Engineer: The target is a DUF3489 domain-containing protein from Alphaproteobacteria: MARAQNVKTKTLSSETRKISTAATAATRETNKAATIVALLKSKRGATIPELMEATGWQSHSVRGFLAGALRTRHGLEPVSDKRDGELRRYRAR

The starting binder is an antibody Fv: VH: QVQLVESGGGVVQPGRSLRLSCAASGFPFDYHGMHWVRQAPGKGLEWVALIRAFGAKAYYADSVKGRFTISRDNSKNTVYLQVNTLRAEDTALYYCARHLLTESTPDTLYLDYWGQGTLVTVSS VL: QSVLTQPPSVSAAPGQMVTISCSGSSSNIGSNGVSWYQHLPGTAPKLLIYDNNKRPSGIPDRFSGSKSGTSVTLGITGLQTGDEADYYCGTWDNSLNAGVFGGGTKLTVL

Here is the predicted structure of the unmutated complex.
Amino acid sequence: MARAQNVKTKTLSSETRKISTAATAATRETNKAATIVALLKSKRGATIPELMEATGWQSHSVRGFLAGALRTRHGLEPVSDKRDGELRRYRAR
Amino acid sequence: QVQLVESGGGVVQPGRSLRLSCAASGFPFDYHGMHWVRQAPGKGLEWVALIRAFGAKAYYADSVKGRFTISRDNSKNTVYLQVNTLRAEDTALYYCARHLLTESTPDTLYLDYWGQGTLVTVSS
Amino acid sequence: QSVLTQPPSVSAAPGQMVTISCSGSSSNIGSNGVSWYQHLPGTAPKLLIYDNNKRPSGIPDRFSGSKSGTSVTLGITGLQTGDEADYYCGTWDNSLNAGVFGGGTKLTVL
Repeated sequence: MARAQNVKTKTLSSETRKISTAATAATRETNKAATIVALLKSKRGATIPELMEATGWQSHSVRGFLAGALRTRHGLEPVSDKRDGELRRYRAR
Repeated sequence: QVQLVESGGGVVQPGRSLRLSCAASGFPFDYHGMHWVRQAPGKGLEWVALIRAFGAKAYYADSVKGRFTISRDNSKNTVYLQVNTLRAEDTALYYCARHLLTESTPDTLYLDYWGQGTLVTVSS
Repeated sequence: QSVLTQPPSVSAAPGQMVTISCSGSSSNIGSNGVSWYQHLPGTAPKLLIYDNNKRPSGIPDRFSGSKSGTSVTLGITGLQTGDEADYYCGTWDNSLNAGVFGGGTKLTVL
């Protein structure tokens, strides 16, 4: 039994599969949020389409993250600026 | 400004392999998905593959699944297409193209810049 | 056979107007935005229209696009001899998880 130290383990079959599936899903969402945060903390920052590309999220989900979870879960403030003829670019502090 | 330059095409026998390259410049390469599109002689455009930015998720046309692999090296601003088990019907001019970013759904086919292509000829 | 259907050819005189149709299904045109490309002989394809009706910078407004249900139309007014090219529609297909193009339409300016 390879085991994954994953294991609370004795009942290996059904429970292990459920836990593994849930952990995989949670890891993917954490990786996407971390990706947005990294882009927002970079010198370049990012536009909404760039954040959508990075996550695969719809525009409203990206905007909701900037308006909510960035502050409440990551302790960061969104800032942005817009140059004429360019999209609004977001950063976090 | 934006440039895409493909290379690595050539004449090969059926069953052989090539690696196509597309060198990109003039834009923040890391932020863009990249596509391969081909055109066989006397035929129309055929979409081949997409590699997304950042997480590098890849998509393939059914005609090439299992034989072709798209990849990218962001440190070199380069996208690759490994073309294995080549068949006569893979003979084509292979274009590299940049994914235009919009606030549409993430899954779109908007190709705003193209290279001039690299020719792959599969002949016995 | 292409997933998206275009007429094989269209023609019109200089100064006239032409339309090029592209028909698909609910899994592609019915769900996703459409792009149009001009392919002149000996050059790379060029994006004319994206998101059904938007023009990139540098594309004149005599090129237009529209969508109805699972079909789209490219309109070209004030035809010039330099417009003689192949034209392709393209979109994403949700069932195939793939980009798809129409078979192309050859425009002849007579």

Where do they meet?

Analyst: On a mostly helical surface, where the heavy-chain loops cover the target's Leu39, Arg44 and the stretch from Ile48 to Arg63. H: and L: denote the antibody's heavy and light chains, each numbered sequentially; unprefixed residues are the target's. All structures and binding outcomes here are computed, and none is confirmed by measurement. Each round modifies the best design so far, the template.

Engineer: Do H:Ala53Leu, H:Phe54Trp and H:Thr102Ser make a better binder?

Analyst: No, a far worse one is predicted. In CDR-H2, H:Ala53 sits against Glu53, and H:Phe54 against Leu39 and Ala54. Enlarging both may crowd the site, but the variant cannot be placed reliably, so the cause is uncertain.

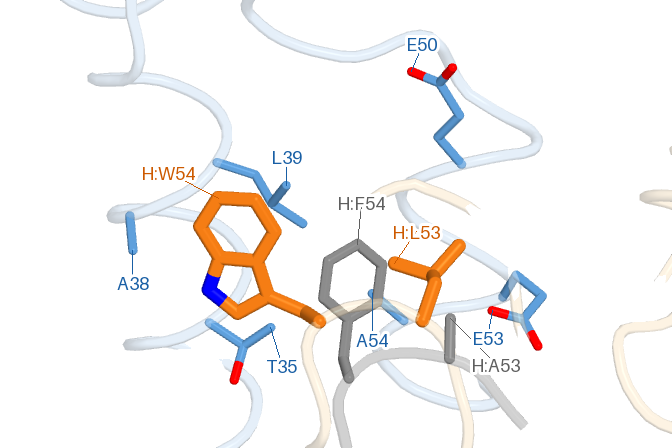
H:Phe54Trp and H:Ala53Leu near Leu39, Glu53 and Ala54, with old side chains gray, new ones orange and target residues blue. In every panel, a dashed line is a polar contact in that particular model; the text follows the consensus of the predictions, so the two can differ.

Engineer: Any binding penalty from H:Tyr31Arg, H:Leu101Gln and H:Thr105Tyr?

Analyst: Yes, a predicted penalty. In CDR-H1, arginine keeps the tyrosine's contacts and pairs with Glu50, but brings positive charge near Arg44 and Arg89. In CDR-H3, glutamine retains only Glu50 of the leucine's Pro49, Glu50 and Glu53 contacts. H:Arg52 also loses its salt bridge to Glu53. Repulsion and poorer packing may both contribute.

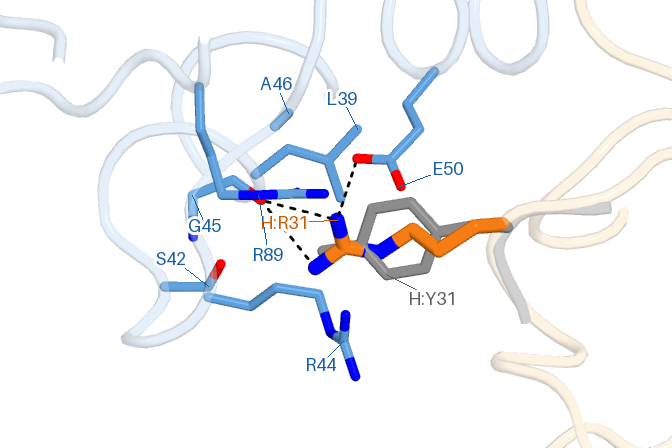
H:Tyr31Arg among Leu39, Arg44, Glu50 and Arg89.

Engineer: Verdict on H:Gly55Ile, H:Lys57Glu and H:Thr105Ser?

Analyst: Beneficial, by prediction, and all three enter the template. Isoleucine gives CDR-H2 a new contact with Lys32, where glycine has no side chain to offer. H:Glu57 only grazes Arg28, though its negative charge plausibly suits this basic patch better than lysine. H:Ser105 remains peripheral. Their separate contributions are unknown.

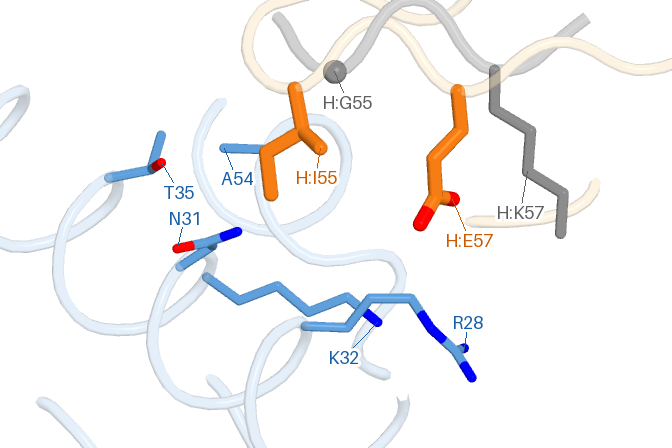
H:Gly55Ile and H:Lys57Glu beside Arg28, Lys32 and Thr35.

Engineer: What is the expected outcome of H:Tyr31Trp relative to the template?

Analyst: Binding is likely much impaired. Tryptophan still lies against Leu39, Arg44 and Glu50 and adds Ala46, but the hydrogen bond to the Gly45 backbone disappears and the binder shifts. The larger ring probably cannot fit without disturbing the surrounding interface.

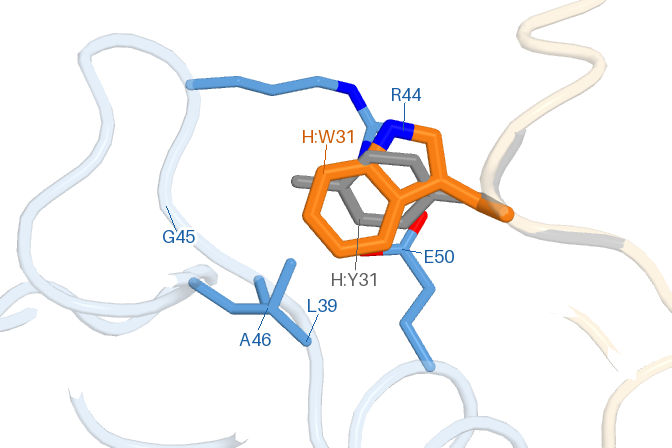
H:Tyr31Trp near Leu39, Arg44, Gly45 and Glu50, with the old binder laid onto the new pose.

Engineer: Does H:His99Lys make a better binder?

Analyst: Yes, the prediction says it does, and it joins the template. The histidine in CDR-H3 has no stable contact, whereas lysine lies against Glu53 and forms a salt bridge. Its reach and positive charge seem well suited to that carboxylate.

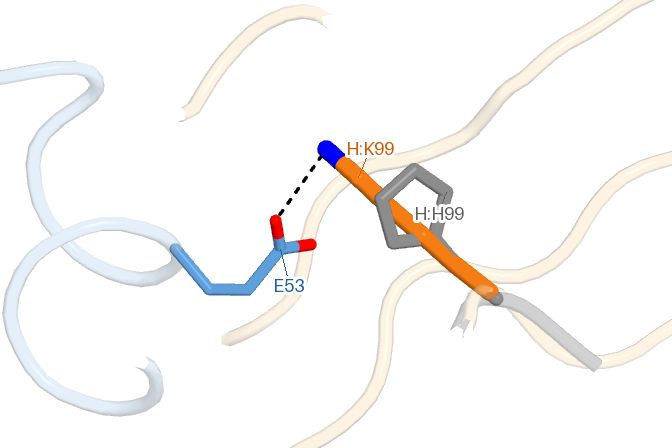
H:His99Lys beside Glu53.

Engineer: Any penalty from H:Phe54Arg, H:Glu103His and H:Pro106Ser?

Analyst: None is predicted, and no bonus either, so the template stays. Arginine keeps the phenylalanine's contacts with Thr35, Leu39 and Ala54. In CDR-H3, histidine gives up the glutamate's Ser59 hydrogen bond and Arg63 salt bridge, resting instead on Ile48, Pro49 and Leu87. Serine trades some proline packing for hydrogen bonds to Gly56, Trp57 and Gln58. Gains and losses may cancel.

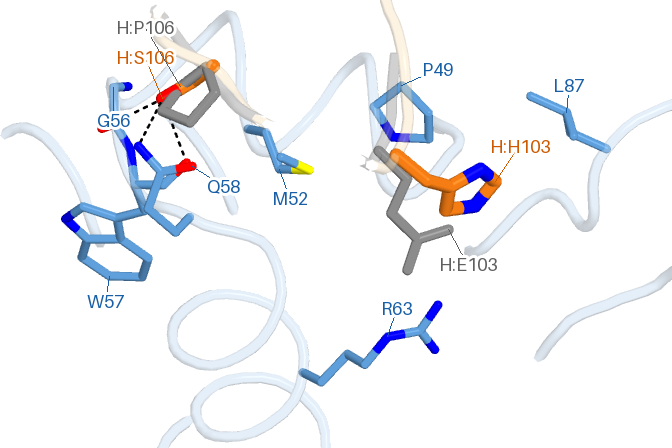
H:Glu103His and H:Pro106Ser near Pro49, Gly56, Gln58 and Arg63.

Engineer: Verdict on H:Tyr31His, H:Ile55Asn and H:Leu101Gln?

Analyst: Strongly detrimental in the prediction. Histidine hydrogen-bonds to Glu50 but loses Leu39, Gly45 and Ala46. Asparagine leaves Lys32, glutamine only brushes Pro49 and Glu50, and the binder moves. Making all three positions more polar appears to sacrifice too much packing.

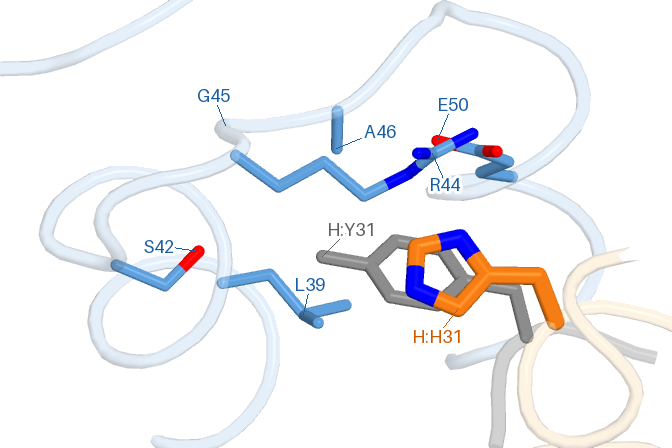
H:Tyr31His near Leu39, Arg44, Gly45 and Glu50.

Engineer: How should H:Tyr31Phe, H:Phe54Tyr and H:Lys99Phe compare with the template?

Analyst: Binding is expected to be much weaker. H:Phe31 loses the Gly45 hydrogen bond and the Ala46 contact, while H:Tyr54 preserves its position's contacts. H:Phe99 cannot form a salt bridge and scarcely reaches Glu53. Losing that charge pair is a likely contributor, given what lysine adds on its own.

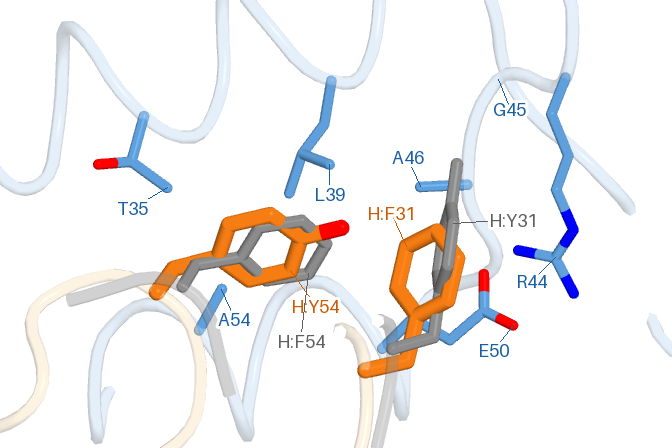
H:Tyr31Phe and H:Phe54Tyr near Thr35, Leu39, Gly45 and Ala54.

Engineer: Do H:His32Phe, H:Ser104Gln and H:Pro106Phe improve the binder?

Analyst: No, it is modelled as worse. The first two positions stay marginal. H:Pro106 touches Met52, Gly56, Trp57 and Gln58, but phenylalanine keeps only Gly56, suggesting that its ring fits this loop poorly. H:Ala53 also loses its hold on Glu53.

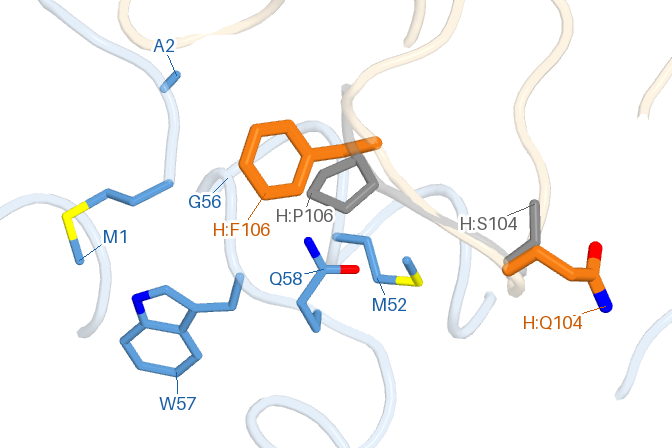
H:Pro106Phe and H:Ser104Gln near Met52, Gly56, Trp57 and Gln58.

Engineer: Any penalty from H:Pro28Leu, H:Glu103Gln and H:Ser105Arg?

Analyst: Yes, a large predicted one. Leucine rests on Arg44 as proline does, and H:Arg105 hardly engages. Neutral glutamine reduces the Arg63 salt bridge to a hydrogen bond and exchanges Ile48, Met52 and Ser59 for Pro49. That may matter, although the earlier H:His103 combination loses the same bridge at no net cost.

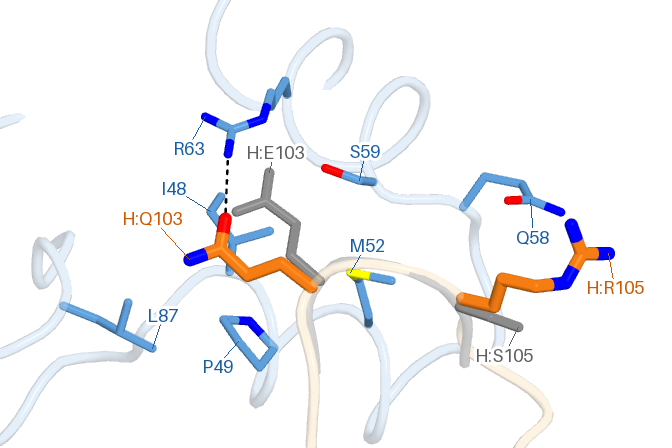
H:Glu103Gln and H:Ser105Arg near Met52, Gln58, Ser59 and Arg63.

Engineer: Verdict on H:Pro28Asp, H:Ala53Ser and H:Ala56Gly?

Analyst: Computed to be beneficial, and all three carry forward. In CDR-H1, aspartate turns simple packing on Arg44 into a salt bridge. Serine swaps the alanine's Glu53 contacts for a hydrogen bond to the Ala54 backbone. Glycine makes no lasting contact but may let CDR-H2 settle: H:Ile55 now reaches Thr35 and H:Glu57 pairs with Lys32. The improvement belongs to the set, and comes despite H:Tyr31 losing its Gly45 bond.

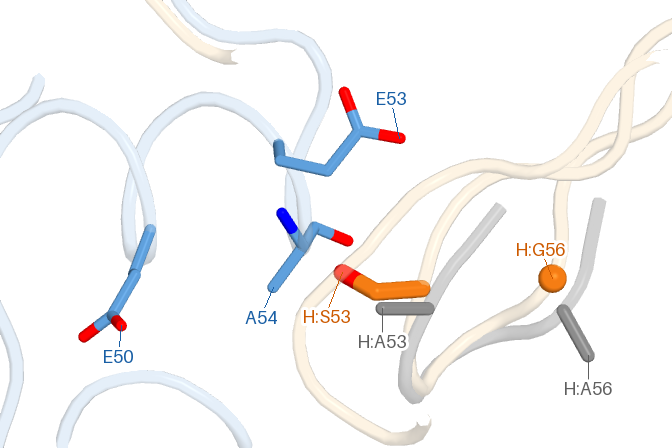
H:Ala53Ser and H:Ala56Gly near Glu50, Glu53 and Ala54.

Engineer: What is the forecast for H:Phe54Met, H:Ile55Arg and H:Ser105Met?

Analyst: Likely impaired binding. H:Met54 keeps Leu39 and trades Ala54 for Thr35, while H:Met105 stays at the edge. Arginine abandons the isoleucine's contacts with Lys32 and Thr35, perhaps repelled by the lysine. H:Arg52 also lets go of Glu53 and Gly56.

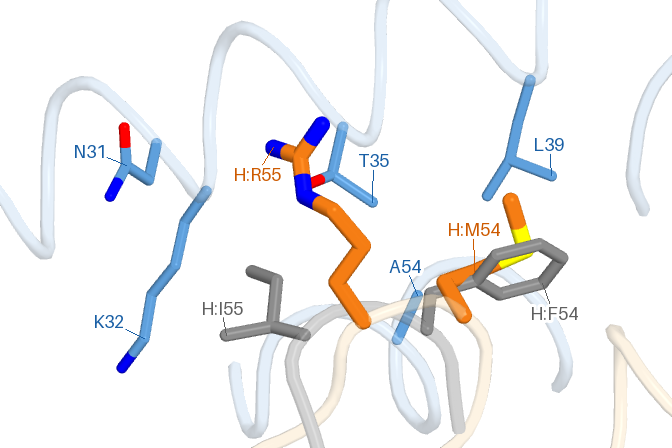
H:Phe54Met and H:Ile55Arg near Lys32, Thr35, Leu39 and Ala54.

Engineer: Does H:Glu57Asp make a better binder?

Analyst: No, it is predicted to be about the same, and glutamate stays. The shorter aspartate loses the Lys32 salt bridge and only skims Lys32 and Thr55. That bridge apparently adds little, though the negative charge common to both residues may still help.

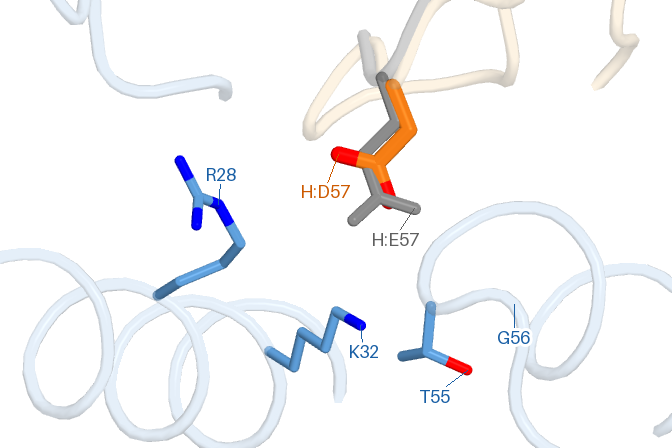
H:Glu57Asp near Arg28, Lys32 and Thr55.

Engineer: Any penalty from H:Gly33Ala, H:Ser53Ala and H:Pro106Val?

Analyst: Yes, the model shows one. H:Ala33 keeps the glycine's backbone hydrogen bond to Glu53, and H:Ala53 returns from Ala54 to Glu53. Valine gains Met52 and a backbone hydrogen bond to Gln58 but loses Trp57. The binder shifts, and H:Arg52 loses its packing on Glu53 and Gly56. These contacts don't single out a cause.

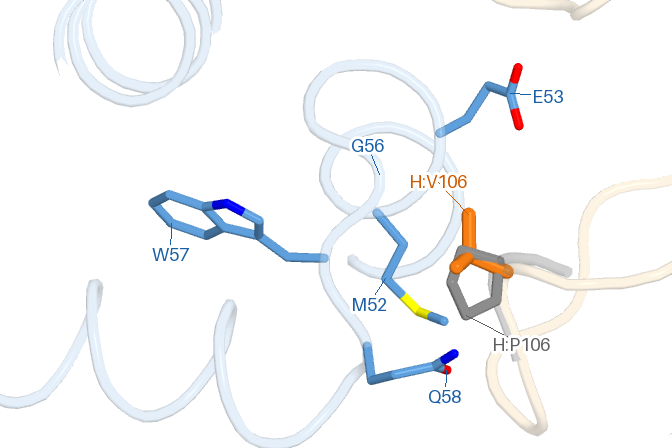
H:Pro106Val near Met52, Gly56, Trp57 and Gln58.

Engineer: Verdict on H:Tyr31His, H:Phe54Leu and H:Pro106Gln?

Analyst: Very detrimental, as modelled. Histidine again hydrogen-bonds to Glu50, this time losing Arg44. Leucine exchanges Ala54 for Thr35, while glutamine keeps the proline's contacts and adds Met52. Shrinking both residues beside Leu39 may loosen the fit, though the modest contact changes don't fully explain the drop.

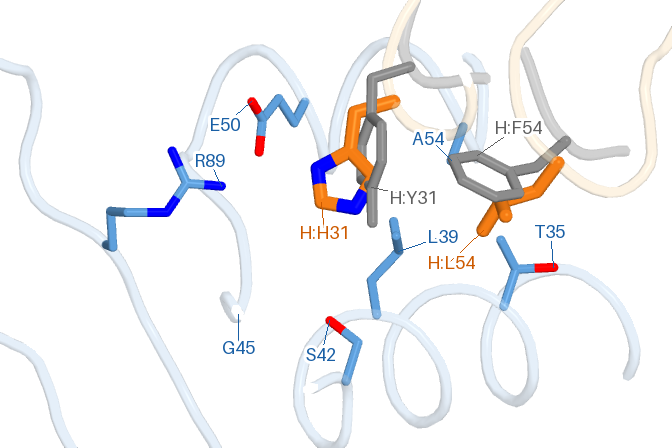
H:Tyr31His and H:Phe54Leu near Thr35, Leu39, Glu50 and Ala54.

Engineer: What is the expected outcome of H:Gly33Ser, H:Arg52Pro and H:Leu101Gly?

Analyst: Binding is likely far poorer, and no dependable complex emerges. All three original residues touch Glu53. Proline removes a charge partner and glycine removes the side chain covering Pro49 and Glu50, so the centre of the interface plausibly comes apart.

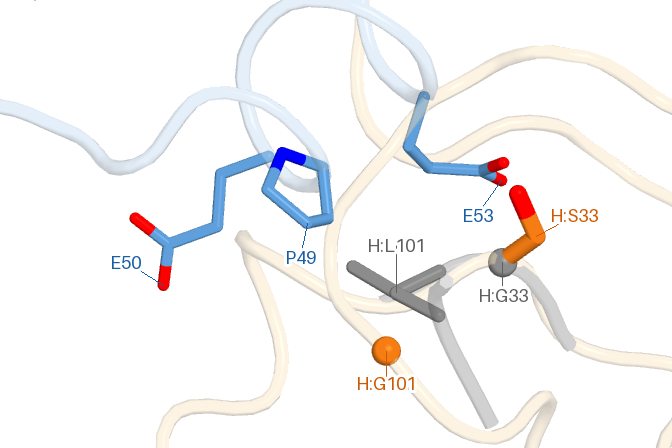
H:Leu101Gly and H:Gly33Ser near Pro49, Glu50 and Glu53, with the variant laid onto the earlier design's pose.

Engineer: Which design is best overall?

Analyst: The template from round eleven, carrying H:Pro28Asp, H:Ala53Ser, H:Gly55Ile, H:Ala56Gly, H:Lys57Glu, H:His99Lys and H:Thr105Ser. It is predicted to bind far better than the start, with a confidently modelled interface.

Its sequence is: VH: QVQLVESGGGVVQPGRSLRLSCAASGFDFDYHGMHWVRQAPGKGLEWVALIRSFIGEAYYADSVKGRFTISRDNSKNTVYLQVNTLRAEDTALYYCARKLLTESSPDTLYLDYWGQGTLVTVSS VL: QSVLTQPPSVSAAPGQMVTISCSGSSSNIGSNGVSWYQHLPGTAPKLLIYDNNKRPSGIPDRFSGSKSGTSVTLGITGLQTGDEADYYCGTWDNSLNAGVFGGGTKLTVL

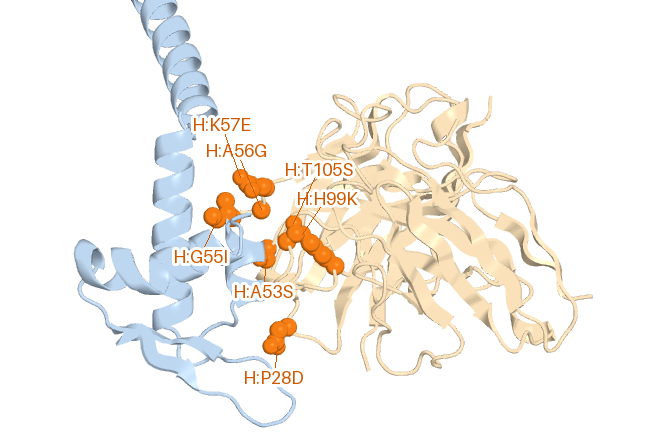
The final complex, target pale blue and binder pale orange, with side chains that differ from the start as orange spheres.

Engineer: So what does this target want from a binder?

Analyst: The predictions favor positive charge around Glu53, from H:Arg52 and H:Lys99, with H:Gly33 adding a backbone hydrogen bond. The lysine is the one gain shown in isolation. They also favor acids facing the surrounding basic residues: H:Asp28 at Arg44, either acid at H:57 near Lys32, and H:Glu103 at Arg63, though that last is replaceable in one combination.

Between the charges, they favor close packing: H:Tyr31 and H:Phe54 on Leu39, H:Ile55 on Lys32 and Thr35, and H:Leu101 over Pro49 and Glu50. Small residues suit H:53, and proline or possibly serine suits H:106 along the Gly56 loop.

They argue against replacing H:Tyr31, since every variant without it fares worse, although only tryptophan is tried alone. With less certainty, because the changes come in groups, they also discourage enlarging H:53 and H:54 together, putting polar or positive residues at H:55, and giving up the leucine at H:101.